Client: The target is bacterial L-ectoine synthase: MIVRTVDDLKGTKRDMRTRNWSSLRFLHREDGMGFTLTDTVLEAGMDQVIWYKNHLEACYCLEGEGTIEELSSGAVYELKPGTLYALNNHDRHRLRVRMRTHLICVFNPALVGGEVHDAEGSYPSA

The starting nanobody is: EVQLVESGGGLVKPGGSLRLSCAASGWTLDGFLMAWFRQAPGKEREFVSAIYWDYSTHYADSVKGRFTISRDNAKNSLYLQMNSLRAEDTAVYYCAAGFPEISDIEPESVLVWGQGTLVTVSS

Here is the predicted structure of the unmutated complex.
């Protein structure tokens, strides 16, 4: 049984953050669930193209406002609280958010991440 | 403040070598896809090289065999060793971080850009 809180993850390698995007990896490959679950935040004004060729992703919006564009078709959907989107064809997409947007995201298969590789998998530093 | 800061640019003769460095501050680059882009005057920013969280690497055809990307997660740094430099390598070189596990990085998928460092290759 695994139990983790936001406070358990902050400041660890599971806490990935930049100025306009952050993601807390509550589950990843080593946890043995077969999927990754993240708590993800997009800051206001984020406008990014994303393509996960090797993972399916589904995200549920808890807070925020923006759009998701399916780049293959040009279709644009509103992203607001209660919206789920699922990239079931490895869809190349564009996310634009007008305000801070909070998503719960699931990835299948699980994301591996750098901390999954132990000392044998780590590249020597120069 | 979340930053990437490049250094090591300068003037070099054709056939010469330079090593670019990129330091992350205010965040950790471990786990992110890291890349170098470059922009020559009057041209669009173009991909040079990427290194993934697992240290696998990818190179643009124009630099393959001459440039080597590396990362040192303990020093929170990215490097580009440039050998056999040519006049066409003259550009501003940018350090970039993309989403952790995306397969390809393009400018629109970059989360953090550096300010750039100028490399000039001339006689």
């Amino acid at each position: 049984m695994i139990v983790r809180t936001v406070d358990d993850l902050k400041g660890t390698k599971r806490d990935m953050r930049t100025r306009n995007w952050s993601s807390l990896r509550f589950l990843h490959r080593e946890d043995g669930m077969g999927f990754t679950l993240t708590d993800t935040v997009l800051e206001a004004g984020m406008d990014q193209v994303i393509w996960y060729k090797n993972h399916l992703e589904a995200c549920y919006c808890l807070e925020g406002e923006g759009t998701i564009e399916e780049l293959s078709s040009g279709a644009v959907y509103e992203l607001k609280p209660g919206t789920l989107y699922a990239l079931n064809n490895h869809d190349r997409h564009r996310l634009r958010v007008r305000m801070r947007t909070h998503l719960i995201c699931v990835f299948n298969p699980a994301l591996v991440g750098g901390e999954v590789h132990d000392a044998e998998g780590s590249y020597p530093s120069a | 403040e979340v930053q990437l800061v490049e250094s090591g640019g300068g003037l070099v003769k054709p056939g010469g070598s330079l090593r670019l460095s990129c330091a992350a501050s205010g965040w950790t680059l471990d786990g992110f896809l890291m890349a170098w882009f470059r922009q020559a005057p009057g041209k669009e920013r173009e991909f040079v090289s990427a290194i993934y969280w697992d240290y696998s690497t990818h190179y643009a055809d124009s630099v393959k065999g001459r440039f080597t990307i590396s990362r040192d997660n303990a020093k929170n740094s990215l490097y580009l060793q440039m050998n056999s430099l040519r006049a066409e390598d003259t550009a501003v070189y940018y350090c970039a971080a993309g989403f952790p596990e995306i397969s390809d990085i393009e400018p629109e998928s970059v989360l953090v850009w550096g300010q750039g460092t100028l490399v000039t290759v001339s006689s």

Consultant: All the structures and binding effects here are computed predictions, and none is a measurement.

Client: Numbering each chain sequentially, the first mutant is Phe99→Ile in the binder's CDR3. The phenylalanine rests against target Trp21, Met46, Gln48 and Ile50. What happens?

Consultant: The mutation is predicted to be deleterious, so the starting design remains the running best. No reliable bound arrangement emerges, which leaves the cause unclear.

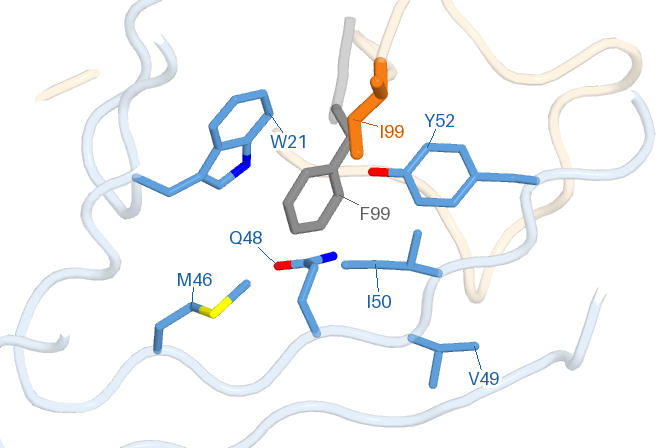
Phe99→Ile is shown with the old side chain gray, the new one orange and target residues, including Trp21 and Ile50, blue. The close-ups each come from a single predicted structure, whose polar contacts are dashed; the text counts only contacts that most of the models share.

Client: What about Asp104→Ala? That CDR3 aspartate forms a salt bridge with target Lys53.

Consultant: The predicted effect is strongly negative. The binder cannot be placed with confidence, plausibly because alanine has no charge to pair with the lysine.

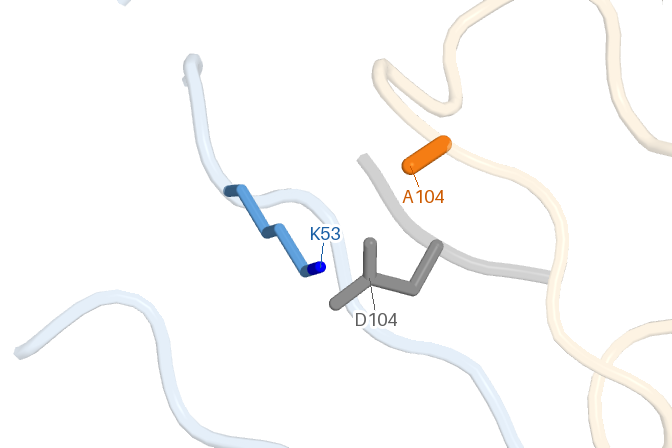
Asp104→Ala is shown beside target Lys53.

Client: And Phe99→Pro, back at the ring lying against target Trp21 and Ile50?

Consultant: That mutant is predicted to bind much more weakly, with no dependable complex. Proline removes the aromatic surface and restricts the backbone, either of which could unsettle CDR3.

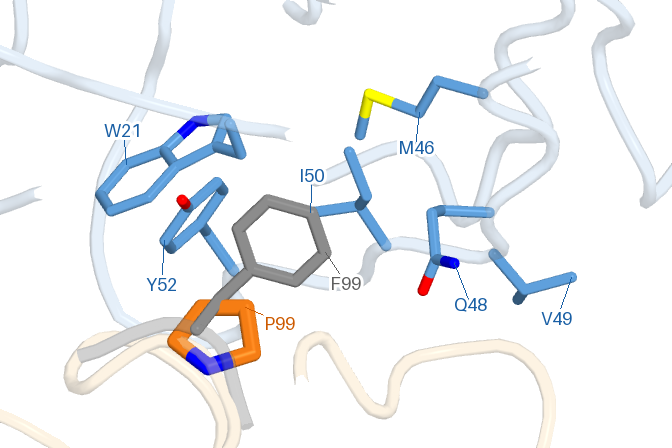
Phe99→Pro is overlaid on the earlier design's pose, near target Trp21 and Ile50.

Client: In CDR1, Asp30 makes a salt bridge with target Lys13. How does Asp30→Ser fare?

Consultant: It is expected to enhance affinity and becomes the running best. The bridge is gone and serine only grazes target Met16, so the contacts don't explain the gain. Perhaps a small neutral residue is cheaper to bring out of water here.

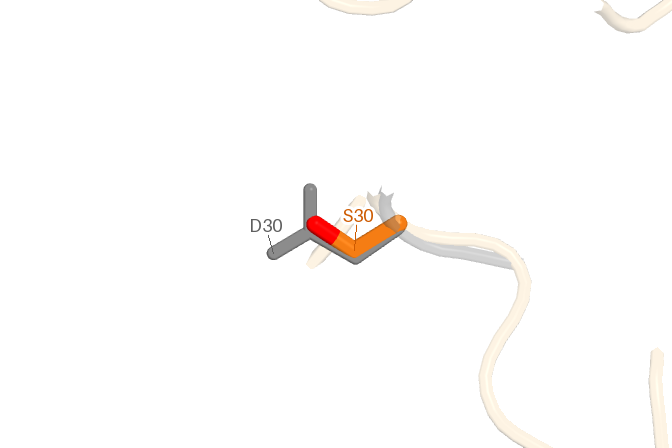
Asp30→Ser is shown with the old binder overlaid on the new pose.

Client: With Ser30 kept, what does Glu108→Trp do? This CDR3 glutamate leans on target Val49, and their backbones share a hydrogen bond.

Consultant: The predicted effect is negative. Both Val49 contacts survive, but the binder shifts: its Glu101 loses a hydrogen bond to the backbone of target Val112, and its Ile102 leaves target Ile50. Accommodating the bulky ring probably disturbs the rest of the loop.

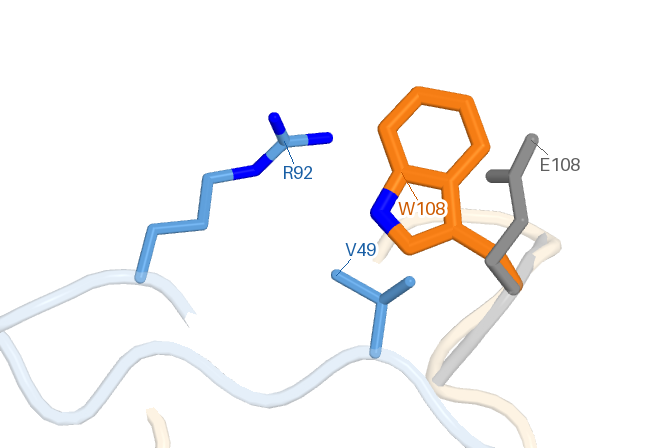
Glu108→Trp is shown with target Val49 and Arg92.

Client: Nearby, binder Val110 hydrogen-bonds through its backbone to target Gln48. What about Val110→Asn?

Consultant: It is predicted to be highly deleterious, and the binding geometry becomes uncertain. Asparagine offers the same backbone groups, so valine's hydrophobicity or preference for an extended chain may be what matters.

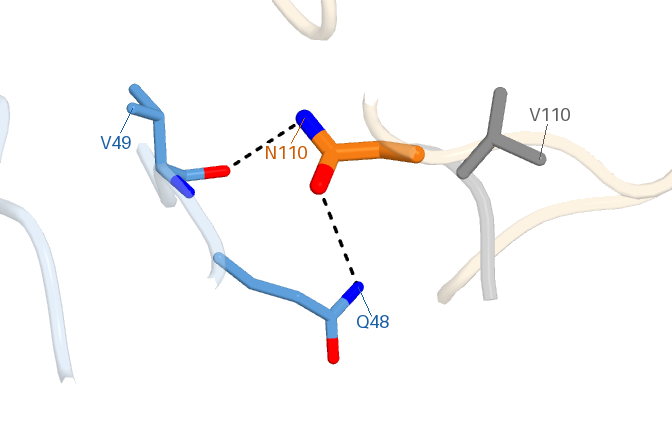
Val110→Asn is shown with target Gln48 and Val49.

Client: How does Phe99→Ile behave alongside Ser30? The ring still meets target Trp21, Met46, Gln48 and Ile50.

Consultant: Here it is expected to reduce affinity sharply. There is no trustworthy complex to inspect, though the smaller side chain may cover that patch too poorly in this background.

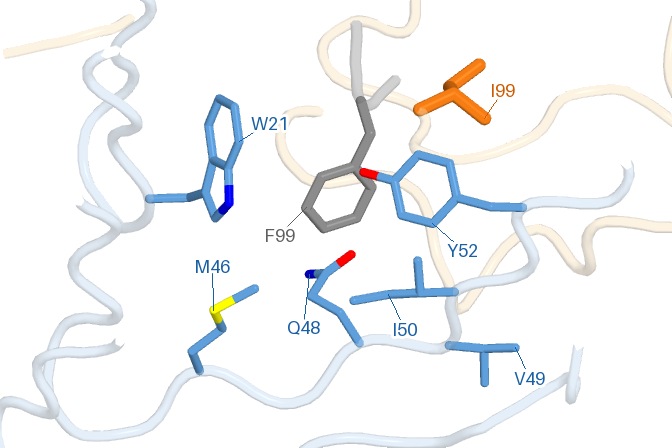
Phe99→Ile is superimposed on the earlier design's pose, beside target Trp21, Met46 and Ile50.

Client: In CDR2, Thr57 just brushes target Pro124. What comes of Thr57→Val?

Consultant: It is predicted to be neutral and is not carried forward. Valine makes no lasting target contact, suggesting a peripheral position. Binder Glu101 loses its hydrogen bond to target Val112, and binder Ile102 its contact with target Ile50, so those same losses may not explain the tryptophan result at 108.

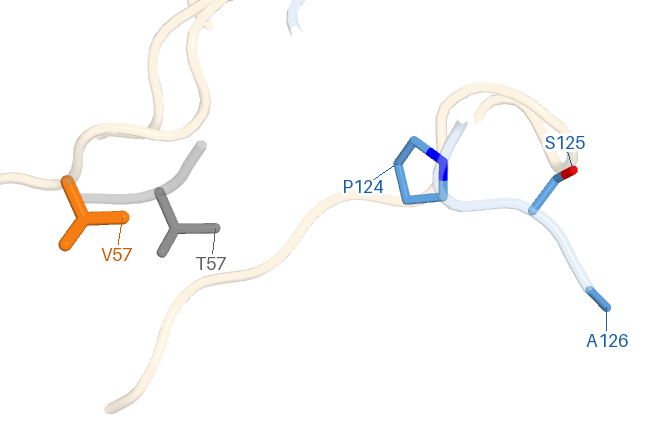
Thr57→Val is shown near target Pro124, Ser125 and Ala126.

Client: And Gly31→Ile, where the CDR1 glycine lightly touches target Met16?

Consultant: Much weaker binding is predicted, without a settled position for the binder. There may be no room for a branched side chain, or the loop may need glycine's backbone freedom.

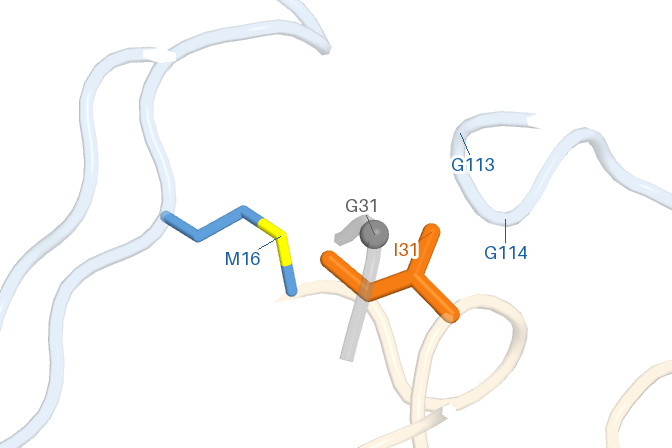
Gly31→Ile is shown with target Met16, Gly113 and Gly114.

Client: Glu101 in CDR3 forms a salt bridge with target Arg25. It also lies against target Leu111 and Val112 and hydrogen-bonds to the target backbone at Val112 and Gly113. What does Glu101→Asp do?

Consultant: It is expected to reduce affinity. Aspartate keeps the salt bridge and touches target Tyr52 and Leu111, but the backbone hydrogen bonds disappear. Being one carbon shorter, it probably cannot reach both the arginine and that loop.

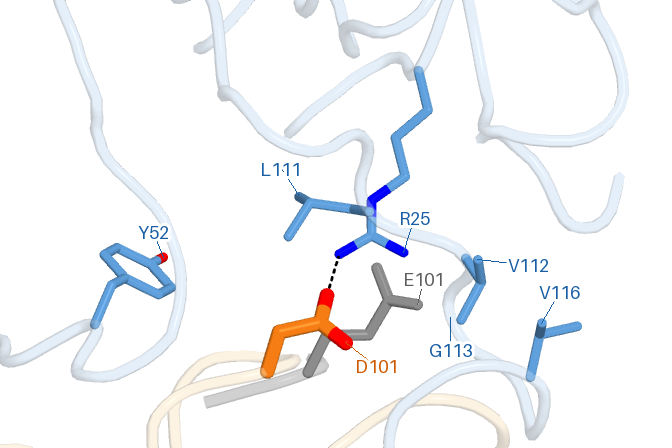
Glu101→Asp is shown among target Arg25, Tyr52, Leu111, Val112 and Gly113.

Client: What about Glu108→Leu, at the binder residue whose backbone pairs with target Val49?

Consultant: The predicted effect is strongly negative, and no convincing complex forms. Since tryptophan also loses ground, this position may prefer a polar or acidic side chain to a hydrophobic one.

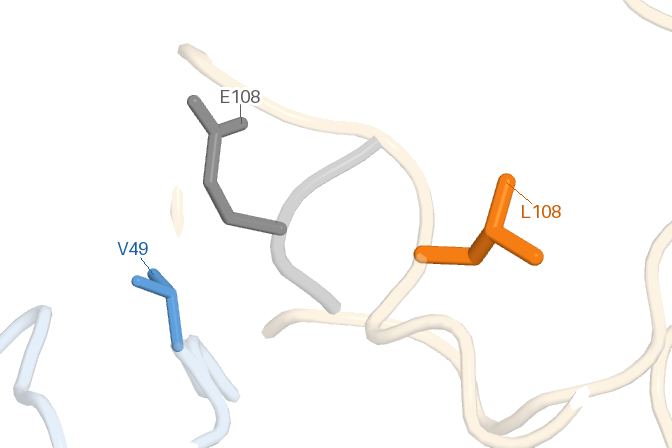
Glu108→Leu is laid over the earlier design's pose, next to target Val49.

Client: And Phe99→Leu, replacing the ring that contacts target Trp21, Met46, Gln48 and Ile50?

Consultant: This mutant is predicted to bind more weakly. Leucine retains only Trp21 and Ile50 from that patch. Binder Ile102 also parts from target Ile50, and binder Leu111 from target Thr18, so looser packing along CDR3 is a possible cause.

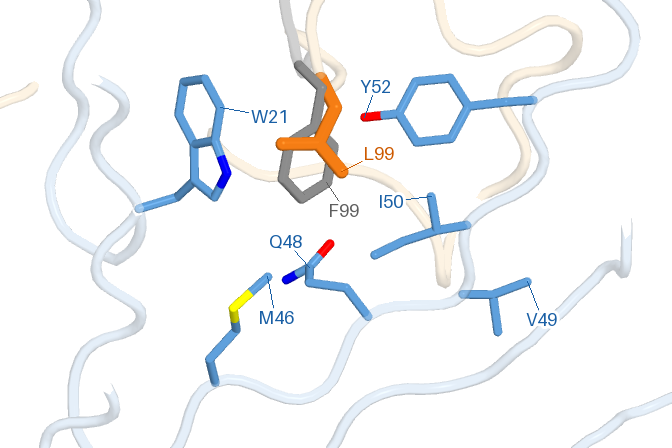
Phe99→Leu is shown with target Trp21, Met46, Gln48 and Ile50.

Client: The binder's own Tyr52, in CDR2, has no persistent contact with the target. What happens with Tyr52→Arg?

Consultant: The mutation is predicted to be beneficial and joins Ser30 in the running best. Arginine finds no stable partner either, while binder Ile102 loses target Ile50 and binder Ser103 loses a hydrogen bond to the backbone of target Lys53. These contacts don't account for the gain. Longer-range attraction to target Asp118 is one possibility.

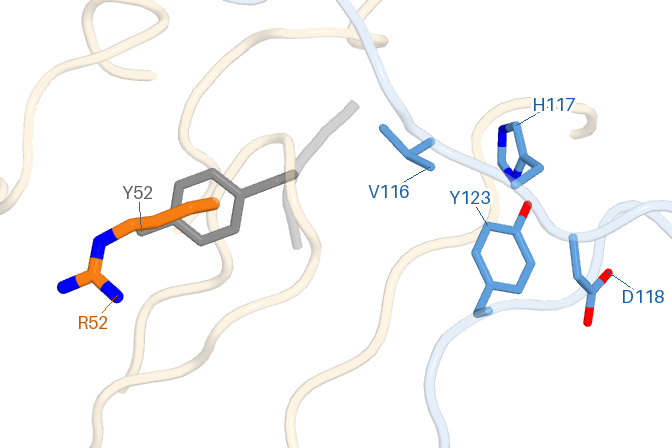
Binder Tyr52→Arg is shown near target Val116, His117, Asp118 and Tyr123.

Client: On that design, how does Ser109→Phe fare? The CDR3 serine only skims target Gln48 and Val49.

Consultant: A large drop in affinity is expected, and the binder's placement is unreliable. A big ring probably crowds the target strand that CDR3 runs alongside.

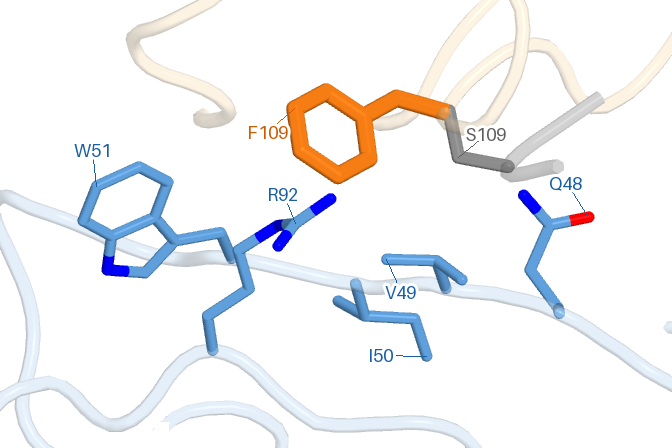
Ser109→Phe is shown with target Gln48, Val49, Trp51 and Arg92.

Client: Trp27 in CDR1 sits against target Thr18. What about Trp27→Thr?

Consultant: It is predicted to be strongly deleterious. Threonine makes only glancing contact with target Arg17, and binder Val2 loses target Arg19. Some CDR3 contacts rearrange, including a new one from Pro100 to target Arg25, but they apparently cannot replace tryptophan's broad surface.

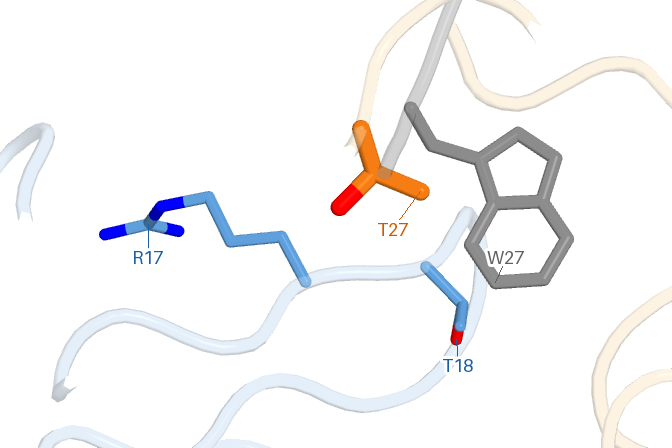
Trp27→Thr is shown beside target Arg17 and Thr18.

Client: And Pro100→Asp? That CDR3 proline nestles against target Met16 and Trp21.

Consultant: The mutant is predicted to bind far more weakly, with no well-defined complex. Aspartate likely puts a charge against a nonpolar patch while removing proline's hold on the loop's shape.

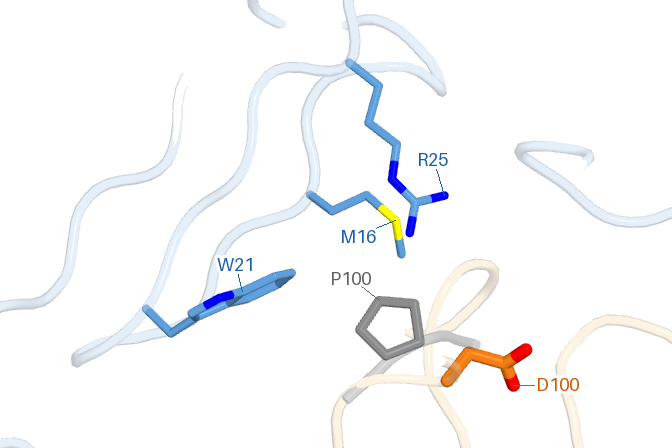
Pro100→Asp is overlaid on the earlier design's pose, with target Met16, Trp21 and Arg25.

Client: What does Ser109→Tyr do, at the serine that brushes target Gln48 and Val49?

Consultant: Its predicted effect is strongly negative. Tyrosine lies against target Val49 and Trp51 and hydrogen-bonds to target Arg92, which trades its salt bridge with binder Glu106 for one with Glu108. Despite other added contacts, binder Phe99 loses target Met46 and binder Pro100 loses target Trp21. As with phenylalanine, bulk here seems to disrupt the wider fit.

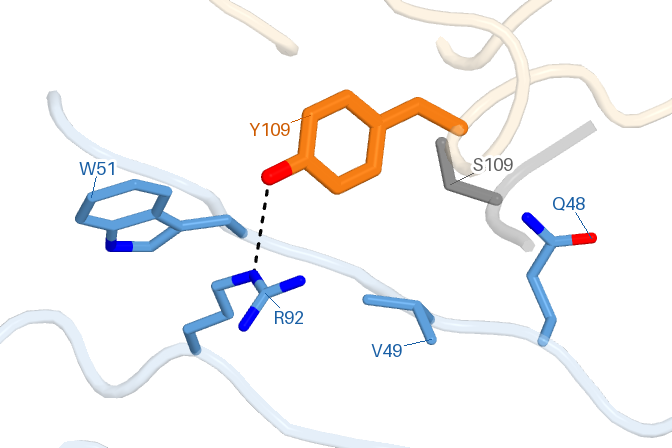
Ser109→Tyr is shown among target Gln48, Val49, Trp51 and Arg92.

Client: What about Phe99→Ile with both Ser30 and Arg52 present? The ring again touches target Trp21, Met46, Gln48 and Ile50.

Consultant: This mutant is predicted to bind more tightly and becomes the running best. Isoleucine contacts target Trp21, Ile50 and Tyr52, and binder Glu101 also reaches that tyrosine. Binder Ser103 gains hydrogen bonds to the target backbone at Trp51 and Lys53 while losing one to Asn54, and binder Pro100 leaves target Trp21.

CDR3 may now sit more snugly along the target's backbone. Only Arg52 separates this mutant from the much poorer one with Ser30 and Ile99, so the effect appears to depend on background, although the contacts don't reveal why.

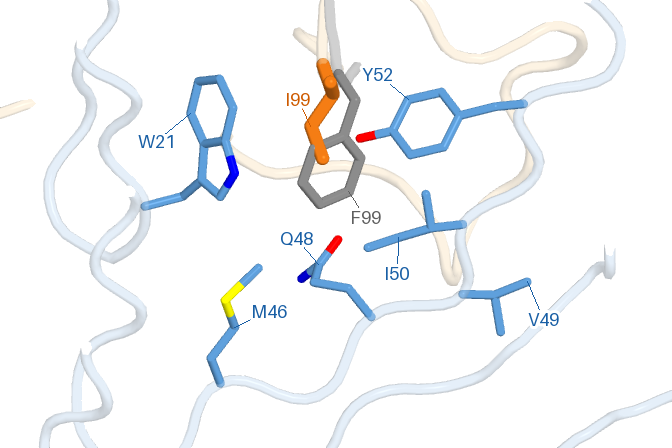
Phe99→Ile is shown with target Trp21, Ile50 and Tyr52.

Client: Which design is best overall?

Consultant: Asp30→Ser/Tyr52→Arg/Phe99→Ile, which has a confidently modelled interface and is predicted to bind much more tightly than the start. Its sequence is: EVQLVESGGGLVKPGGSLRLSCAASGWTLSGFLMAWFRQAPGKEREFVSAIRWDYSTHYADSVKGRFTISRDNAKNSLYLQMNSLRAEDTAVYYCAAGIPEISDIEPESVLVWGQGTLVTVSS

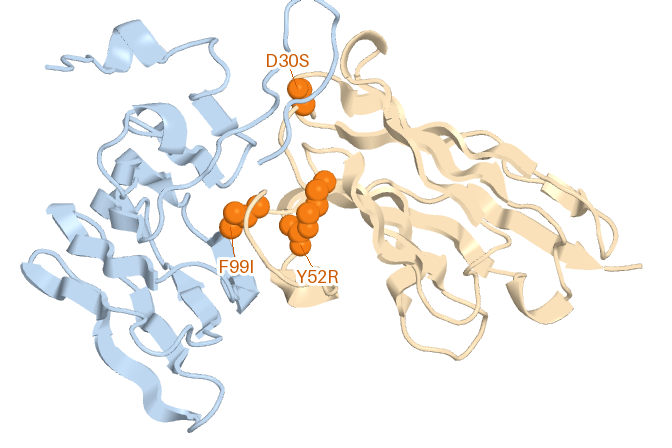
The whole final complex is shown with the target pale blue, the binder pale orange and the side chains that differ from the start as orange spheres.

Client: What does this target want from a binder?

Consultant: The predictions favor an interface carried mainly by CDR3. Its acidic Glu101, Asp104 and Glu106 pair with target Arg25, Lys53 and Arg92 respectively, while its backbone at 103, 108 and 110 hydrogen-bonds to target Trp51, Val49 and Gln48. Nonpolar binder residues Trp27, Phe32, Ile99 and Pro100 cover the surface around target Met16, Thr18, Trp21 and Ile50.

They also favor arginine at binder position 52 and a small polar serine at 30, which hydrogen-bonds to target Glu115 in the final complex. Isoleucine beats phenylalanine at 99 only with Arg52 present, so a mutation is best judged in its own background.

In the binder, the predictions argue against bulk at 31 or 109, hydrophobic replacements at 108, shortening Glu101 and removing the charge at 104. They likewise disfavor threonine at 27, proline or leucine at 99, aspartate at 100 and asparagine at 110.